# Mutating a minibinder against an Acinetobacter prophage-like protein

How does a small helical protein grip a surface where aromatic rings lie among charged and polar side chains, many of them on loops? It has to cover the nonpolar patches while giving the polar groups partners to replace the water they lose. That is the problem at this site on a Fels-1 Prophage Protein-like family protein from Acinetobacter.

Target sequence: MLSSAVIAKTSSSVYSPAKGVICDKYICADKKGVSKKLTAKYLGTYKANKAFSQGDFDKSAFTLSNGVFCDTKTKLCHVDRYFENGHRSKIDRTTTDRLFKNK

Starting minibinder, 76 residues: NEKEREVKRALKKFDEFIAEQGHASLVPDSVLKASKSERKKIKKKLIKRIEKMMLTDKERKEAIKLLKEFLNVLFN

The predicted pose of the binder on its target:
């Protein structure tokens, strides 16, 4: 049973509830980016309202709770959002494929 | 390089704190590429976003502190 372990280790809770949709514990996104509508659909309106309470934020380039960074402009997900010597981190193939269909 | 490592450390600390409070990532990637002249505008905008978040007063103060530390590292 992973429910308690997932709550205690939230960074590993990335999953796909439908084709082309990626969720973590706090947000859901599709190929167009983070979606309040999808977040409400799969995680509930309370979590959607809480996660989006900051108002206007960048939904087109986002970081999942496991650290994976996705960018709808490049259609790639990377293992983290950080730069090393001016370069993006390595591509996370699994997340990229699930979200952007291996683009 | 050393600046990139300091930026990474400061941003990671902020991002992890925000995620622990159950909120979506606050700092857009465009902030990482912003010029020094945009510093005041970015700071004001991000603080306003924190103020709209469902946080306790203690959590809000800590978020603003960590954000300011990150922006200082990023732009100095």

All structures and binding outcomes here are computed predictions, untested by experiment. Each variant is made from the template, meaning the best design so far, and compared with it. Mutations are always in the binder.

## V27L

Is V27L predicted to strengthen, weaken or preserve binding? Preserve it, so the template stays. Both valine and leucine at this loop position hydrogen-bond to target R81 through the binder's backbone, which probably explains why the extra carbon matters little.

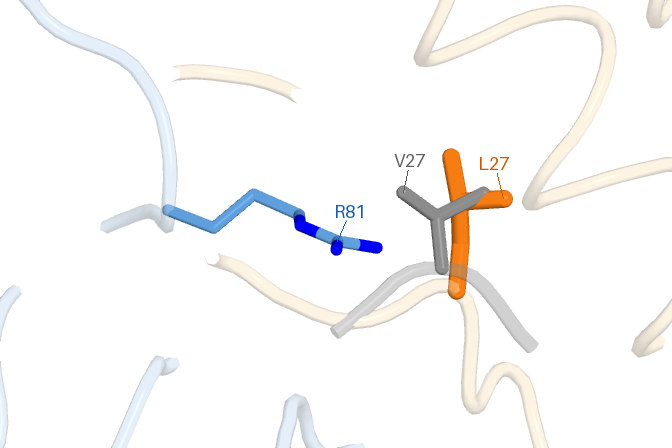
V27L beside target R81, with the old side chain gray, the new one orange and the target blue. Throughout, dashed lines are the polar contacts of just the one model drawn; some don't hold up in repeat predictions, and the text doesn't count them.

## E4H, A24K and M54Y

Is predicted binding better after E4H, A24K and M54Y? No, it is worse, and all three are dropped.

In the template, binder E4 meets target E84, N85 and G86, binder A24 rests on target F57, and binder M54 lies against target K50 and S53. The variant cannot be placed reliably on the target, so its contacts cannot tell us which mutation does the harm.

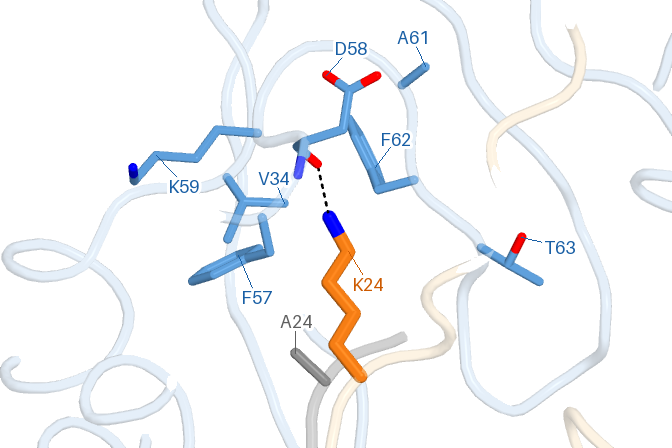
A24K with target residues including V34, F57, F62 and T63.

## R49H

Compared with the template, does R49H improve modelled binding? No, the two are on a par, and arginine stays. From helix 3, R49 hydrogen-bonds to the backbone of target D56 and leans on target F57. Histidine gives up both and settles against target Q54, suggesting that those contacts are replaceable.

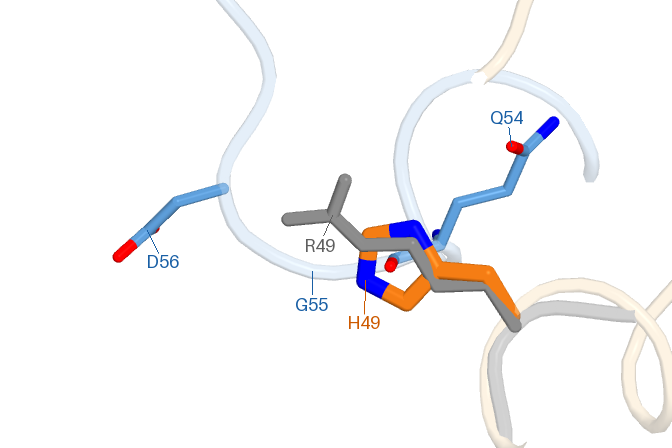
R49H near target Q54, G55 and D56, with the old binder laid onto the new pose.

## S25P

True or false: S25P changes predicted binding very little? True, and it is not kept. The loop serine's hydrogen bond to target R81 disappears, and proline only grazes target I27, Q54, F57 and T63. Binder E4 also comes near the like charge of target E84. The serine's bond appears dispensable.

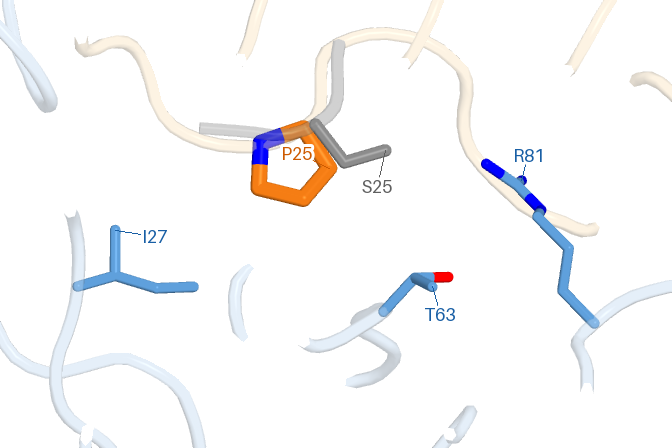
S25P with target I27, T63 and R81.

## H23V, A24P and R49K

What is the best estimate for H23V, A24P and R49K together? Predicted binding is preserved, and the template stands.

Valine loses the histidine's hold on target K50. Proline trades the alanine's contacts with target Q54 and F57 for packing against target Y26 and I27. Lysine keeps the bond to the backbone of target D56 but leaves F57, and binder K52 parts from target Q54. The new nonpolar packing may offset these losses.

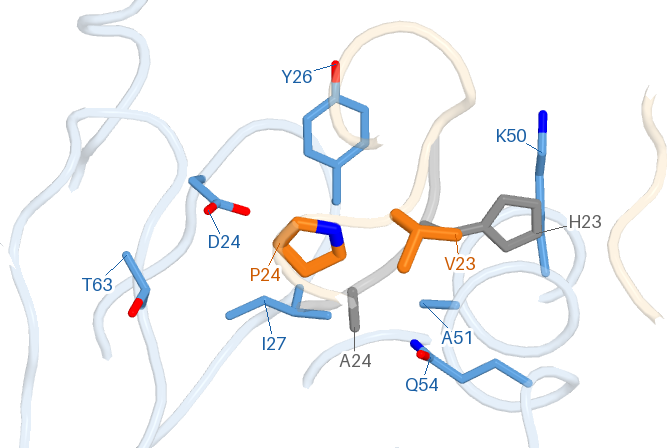
A24P and H23V among target residues including Y26, I27, K50 and Q54.

## A19I

Is computed binding better after A19I, or not? Better, yes, and this variant becomes the template.

The alanine in helix 1 scarcely reaches target Y26, whereas isoleucine fits against target Y26, T63 and S65. Its larger, branched side chain plausibly buries surface that a methyl group leaves open. Elsewhere, binder R49 gains a hydrogen bond to target Q54 and binder M54 meets target Y46, although binder D29 leaves target F69 and binder E4 nears the negative charge of target E84.

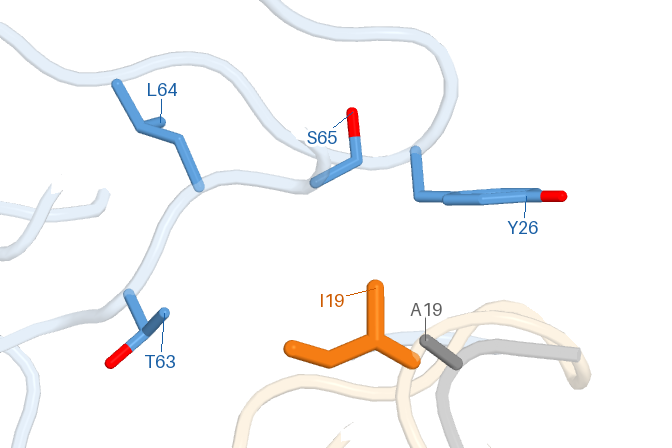
A19I with target Y26, T63, L64 and S65.

## E4R, D29G and L32I

Does the variant with E4R, D29G and L32I improve on the new template? No, predicted binding declines sharply, and it is discarded.

In the template, binder D29 forms salt bridges with target R81 and R88, binder E4 bonds to the backbone of target N85, and binder L32 just brushes R81. Glycine cannot make those bridges and may loosen helix 2. That makes D29G a suspect, but the mutations come together and the variant has no trustworthy bound structure.

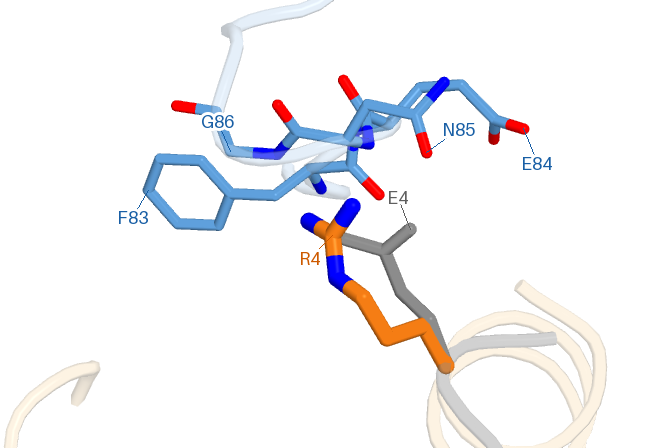
E4R near target F83, E84, N85 and G86, with the variant laid onto the earlier design's pose.

## Q21N, A24V and S25P

Is it true that Q21N, A24V and S25P leave modelled binding much the same? It is, so none is carried forward.

Binder position 21 keeps its backbone hydrogen bond to target K50, and valine reproduces the alanine's contacts with target Q54 and F57. Proline again forfeits the bond to target R81, while binder D15 gains one to target Y82. Most of the interface survives, which fits the outcome.

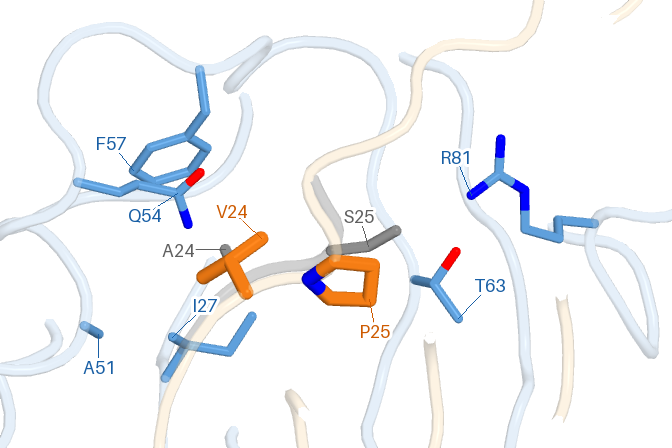
A24V and S25P with target I27, A51, Q54, F57, T63 and R81.

## G22I

Should we expect G22I to strengthen, weaken or preserve binding? Weaken it, by this prediction, so glycine stays.

The loop glycine lightly touches target Y26, K50 and A51, while isoleucine lies against target Q54. Binder I19 loses its packing with target Y26 and S65, despite new contacts from binder H23 to Y26 and binder D15 to target Y82. A bulky residue may reshape the turn after helix 1 and displace I19.

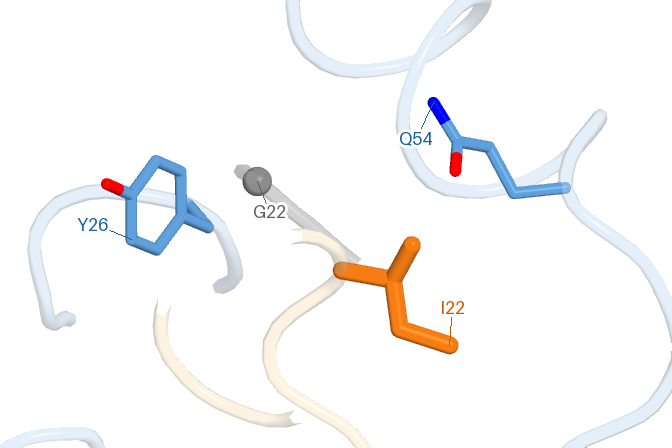
G22I with target Y26 and Q54.

## K43R

Does K43R make predicted binding better? Not better; it is unchanged, as is the template. Neither side chain at this helix 3 position makes lasting contact with the target, and both are positive. Binder E4 is no longer close to the charge of target E84, with no evident benefit.

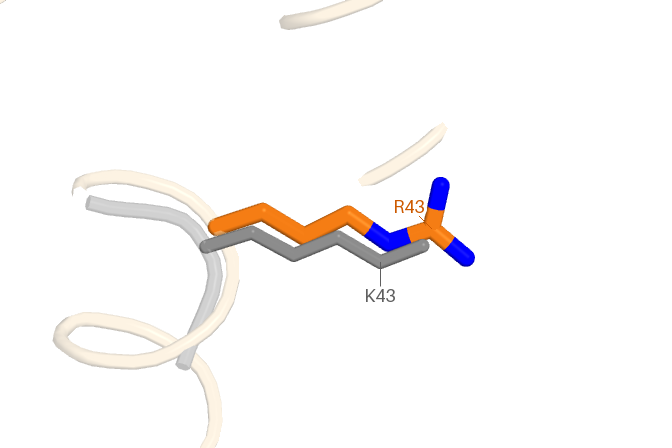
K43R, with no target residue close enough to be drawn.

## H23W

Set against the template, does H23W improve computed binding? No, it declines, and histidine is retained.

Both rings pack against target K50, but only histidine hydrogen-bonds to its backbone. Binder Q21 also loses its bond to K50, and binder I19 leaves target Y26. Tryptophan seems to disturb its neighbors more than is repaid by a new bond from binder D15 to target Y82 and less charge crowding at binder E4.

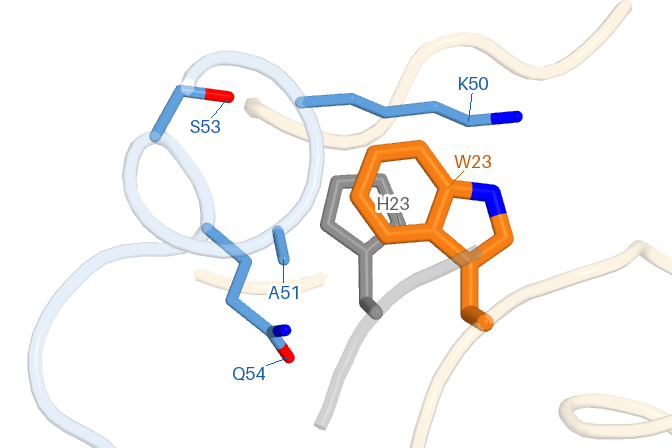
H23W with target K50, A51, S53 and Q54.

## Q21N, A24M and E51N

True or false: Q21N, A24M and E51N hardly alter predicted binding? False; it improves, and all three enter the template.

Methionine keeps the alanine's contacts with target F57 and Q54 and extends to target I27, as suits a flexible nonpolar chain. Binder N21 preserves the backbone bond to target K50, position 51 has no stable contact before or after, and binder E4 stops packing against target E84. A24M is a plausible contributor, but no variant tests it alone.

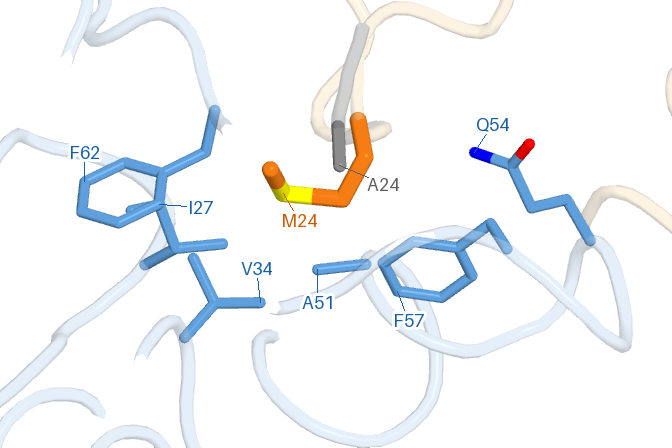
A24M with target I27, V34, A51, Q54, F57 and F62.

## N72D

Does N72D strengthen, weaken or preserve binding in the model? It preserves it, and is not adopted. This helix 4 position has no steady target partner as either amide or acid, so the added charge presumably has little to act on.

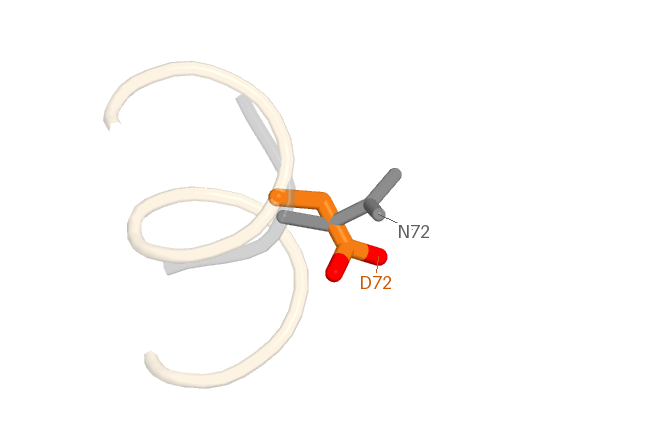
N72D, with no target residue near enough to appear.

## E4L, I19L and D29N

Is expected binding better after E4L, I19L and D29N? No, it is far worse, and the template stands.

Binder L4 loses the hydrogen bond to the backbone of target N85. Binder L19 only skims target Y26, T63 and S65, where isoleucine sits snugly. Neutral N29 exchanges salt bridges with target R81 and R88, and packing with target F83, for a hydrogen bond to R81. Both steep declines so far remove the acids at binder positions 4 and 29, though neither separates their effects.

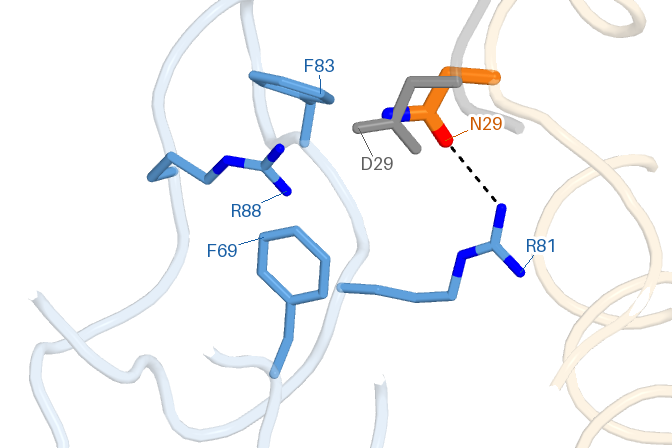
D29N with target F69, R81, F83 and R88.

## M24P

Does the M24P variant improve on the template's predicted binding? No, they are level, and methionine stays. Proline swaps target I27 for A51 while keeping the packing with target F57 and the backbone bond to target Q54. Reaching I27 therefore seems optional.

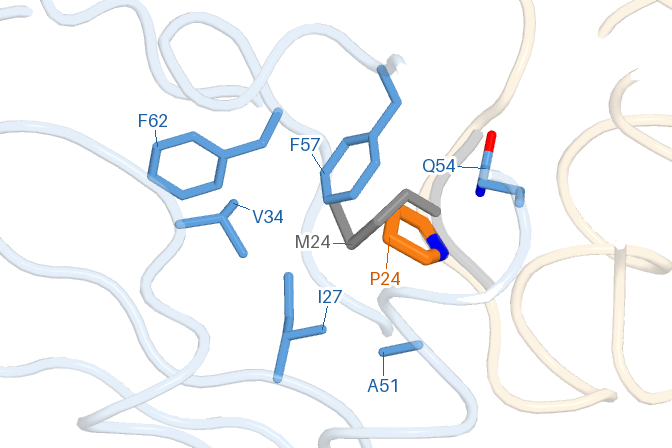
M24P with target I27, V34, A51, Q54, F57 and F62.

## E20K

Is it true that E20K has little effect on computed binding? Yes, and it is not kept. Lysine loses the glutamate's side-chain hydrogen bond to target Y26 but retains the one made by its backbone, which may be why reversing the charge is tolerated.

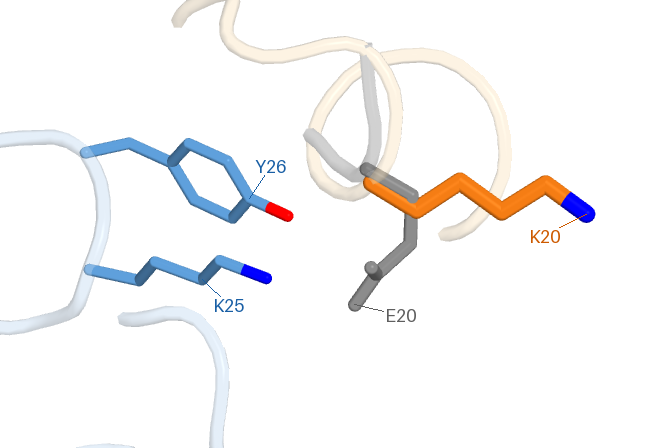
E20K with target K25 and Y26.

## S25D

Is S25D expected to strengthen, weaken or preserve binding? Preserve it, by this estimate, so serine stays.

In this template, serine only brushes target Q54, T63 and R81. Aspartate hydrogen-bonds to the backbone and side chain of T63 and forms a salt bridge with R81, while binder D15 gains a bond to target Y82. These gains do not explain a level result; the cost of stripping water from a carboxylate may cancel them.

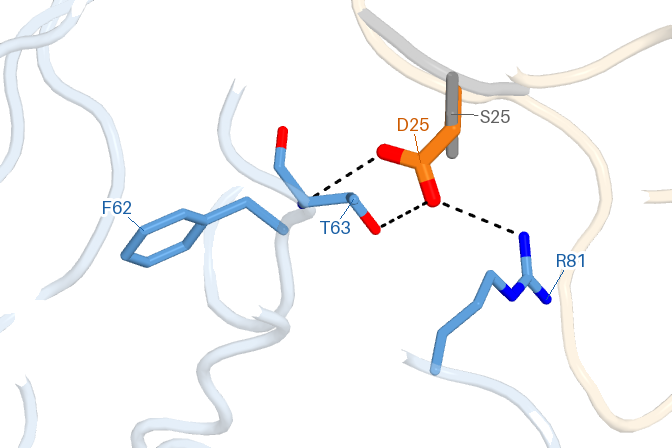
S25D with target F62, T63 and R81.

## I18L

Is predicted binding better after I18L, or not? Far better, and the variant becomes the template.

Neither isomer makes steady contact with the target. Binder D15 gains its hydrogen bond to target Y82, but that also appears in level and worse variants, so the contacts do not explain the gain. Leucine generally favors helices more than isoleucine does and might help helix 1 settle.

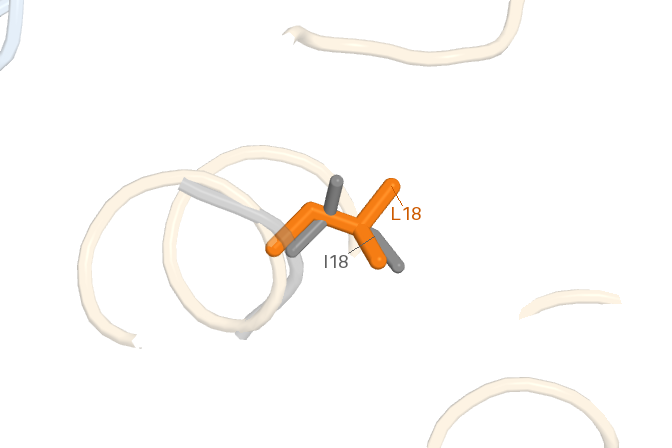
I18L, with no target residue within drawing range.

## The resulting design

Which design comes out best overall? The one carrying I18L, A19I, Q21N, A24M and E51N. It is predicted to bind far better than the starting design, and its interface is modelled with confidence.

Final sequence: NEKEREVKRALKKFDEFLIENGHMSLVPDSVLKASKSERKKIKKKLIKRINKMMLTDKERKEAIKLLKEFLNVLFN

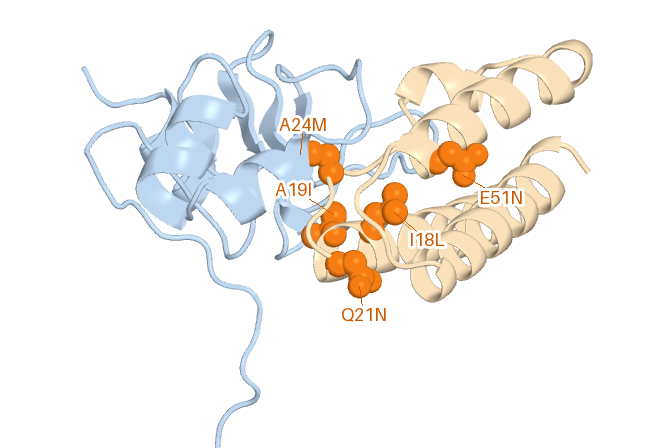
The whole final complex, with the target pale blue, the binder pale orange and side chains that differ from the start as orange spheres.

## What does this target want from a binder?

The predictions favor nonpolar packing supported by polar anchors. On helix 1, they prefer leucine at 18, for reasons that remain unclear, and isoleucine at 19 against target T63 and S65. Binder position 24 suits a nonpolar residue over target F57, with methionine and proline doing about equally well.

They also favor keeping the acids: binder D29 pairs with target R81 and R88, and binder E4 bonds to the backbone of target N85. Neither is tested alone, nor is binder M54, which covers target Y46, N49, K50 and S53. Binder K8, L11, K12 and D15, never mutated, surround target Y82, with D15 also bridging to R81. Binder positions 20, 21 and 27 bond through their backbones and accept the substitutions tried.

The predictions argue against bulk at the start of the binder's loop, as in G22I or H23W, and against combinations that remove both E4 and D29. They give no reward for extra polar bonds at position 25 or for the mutations at 43 and 72, away from the interface.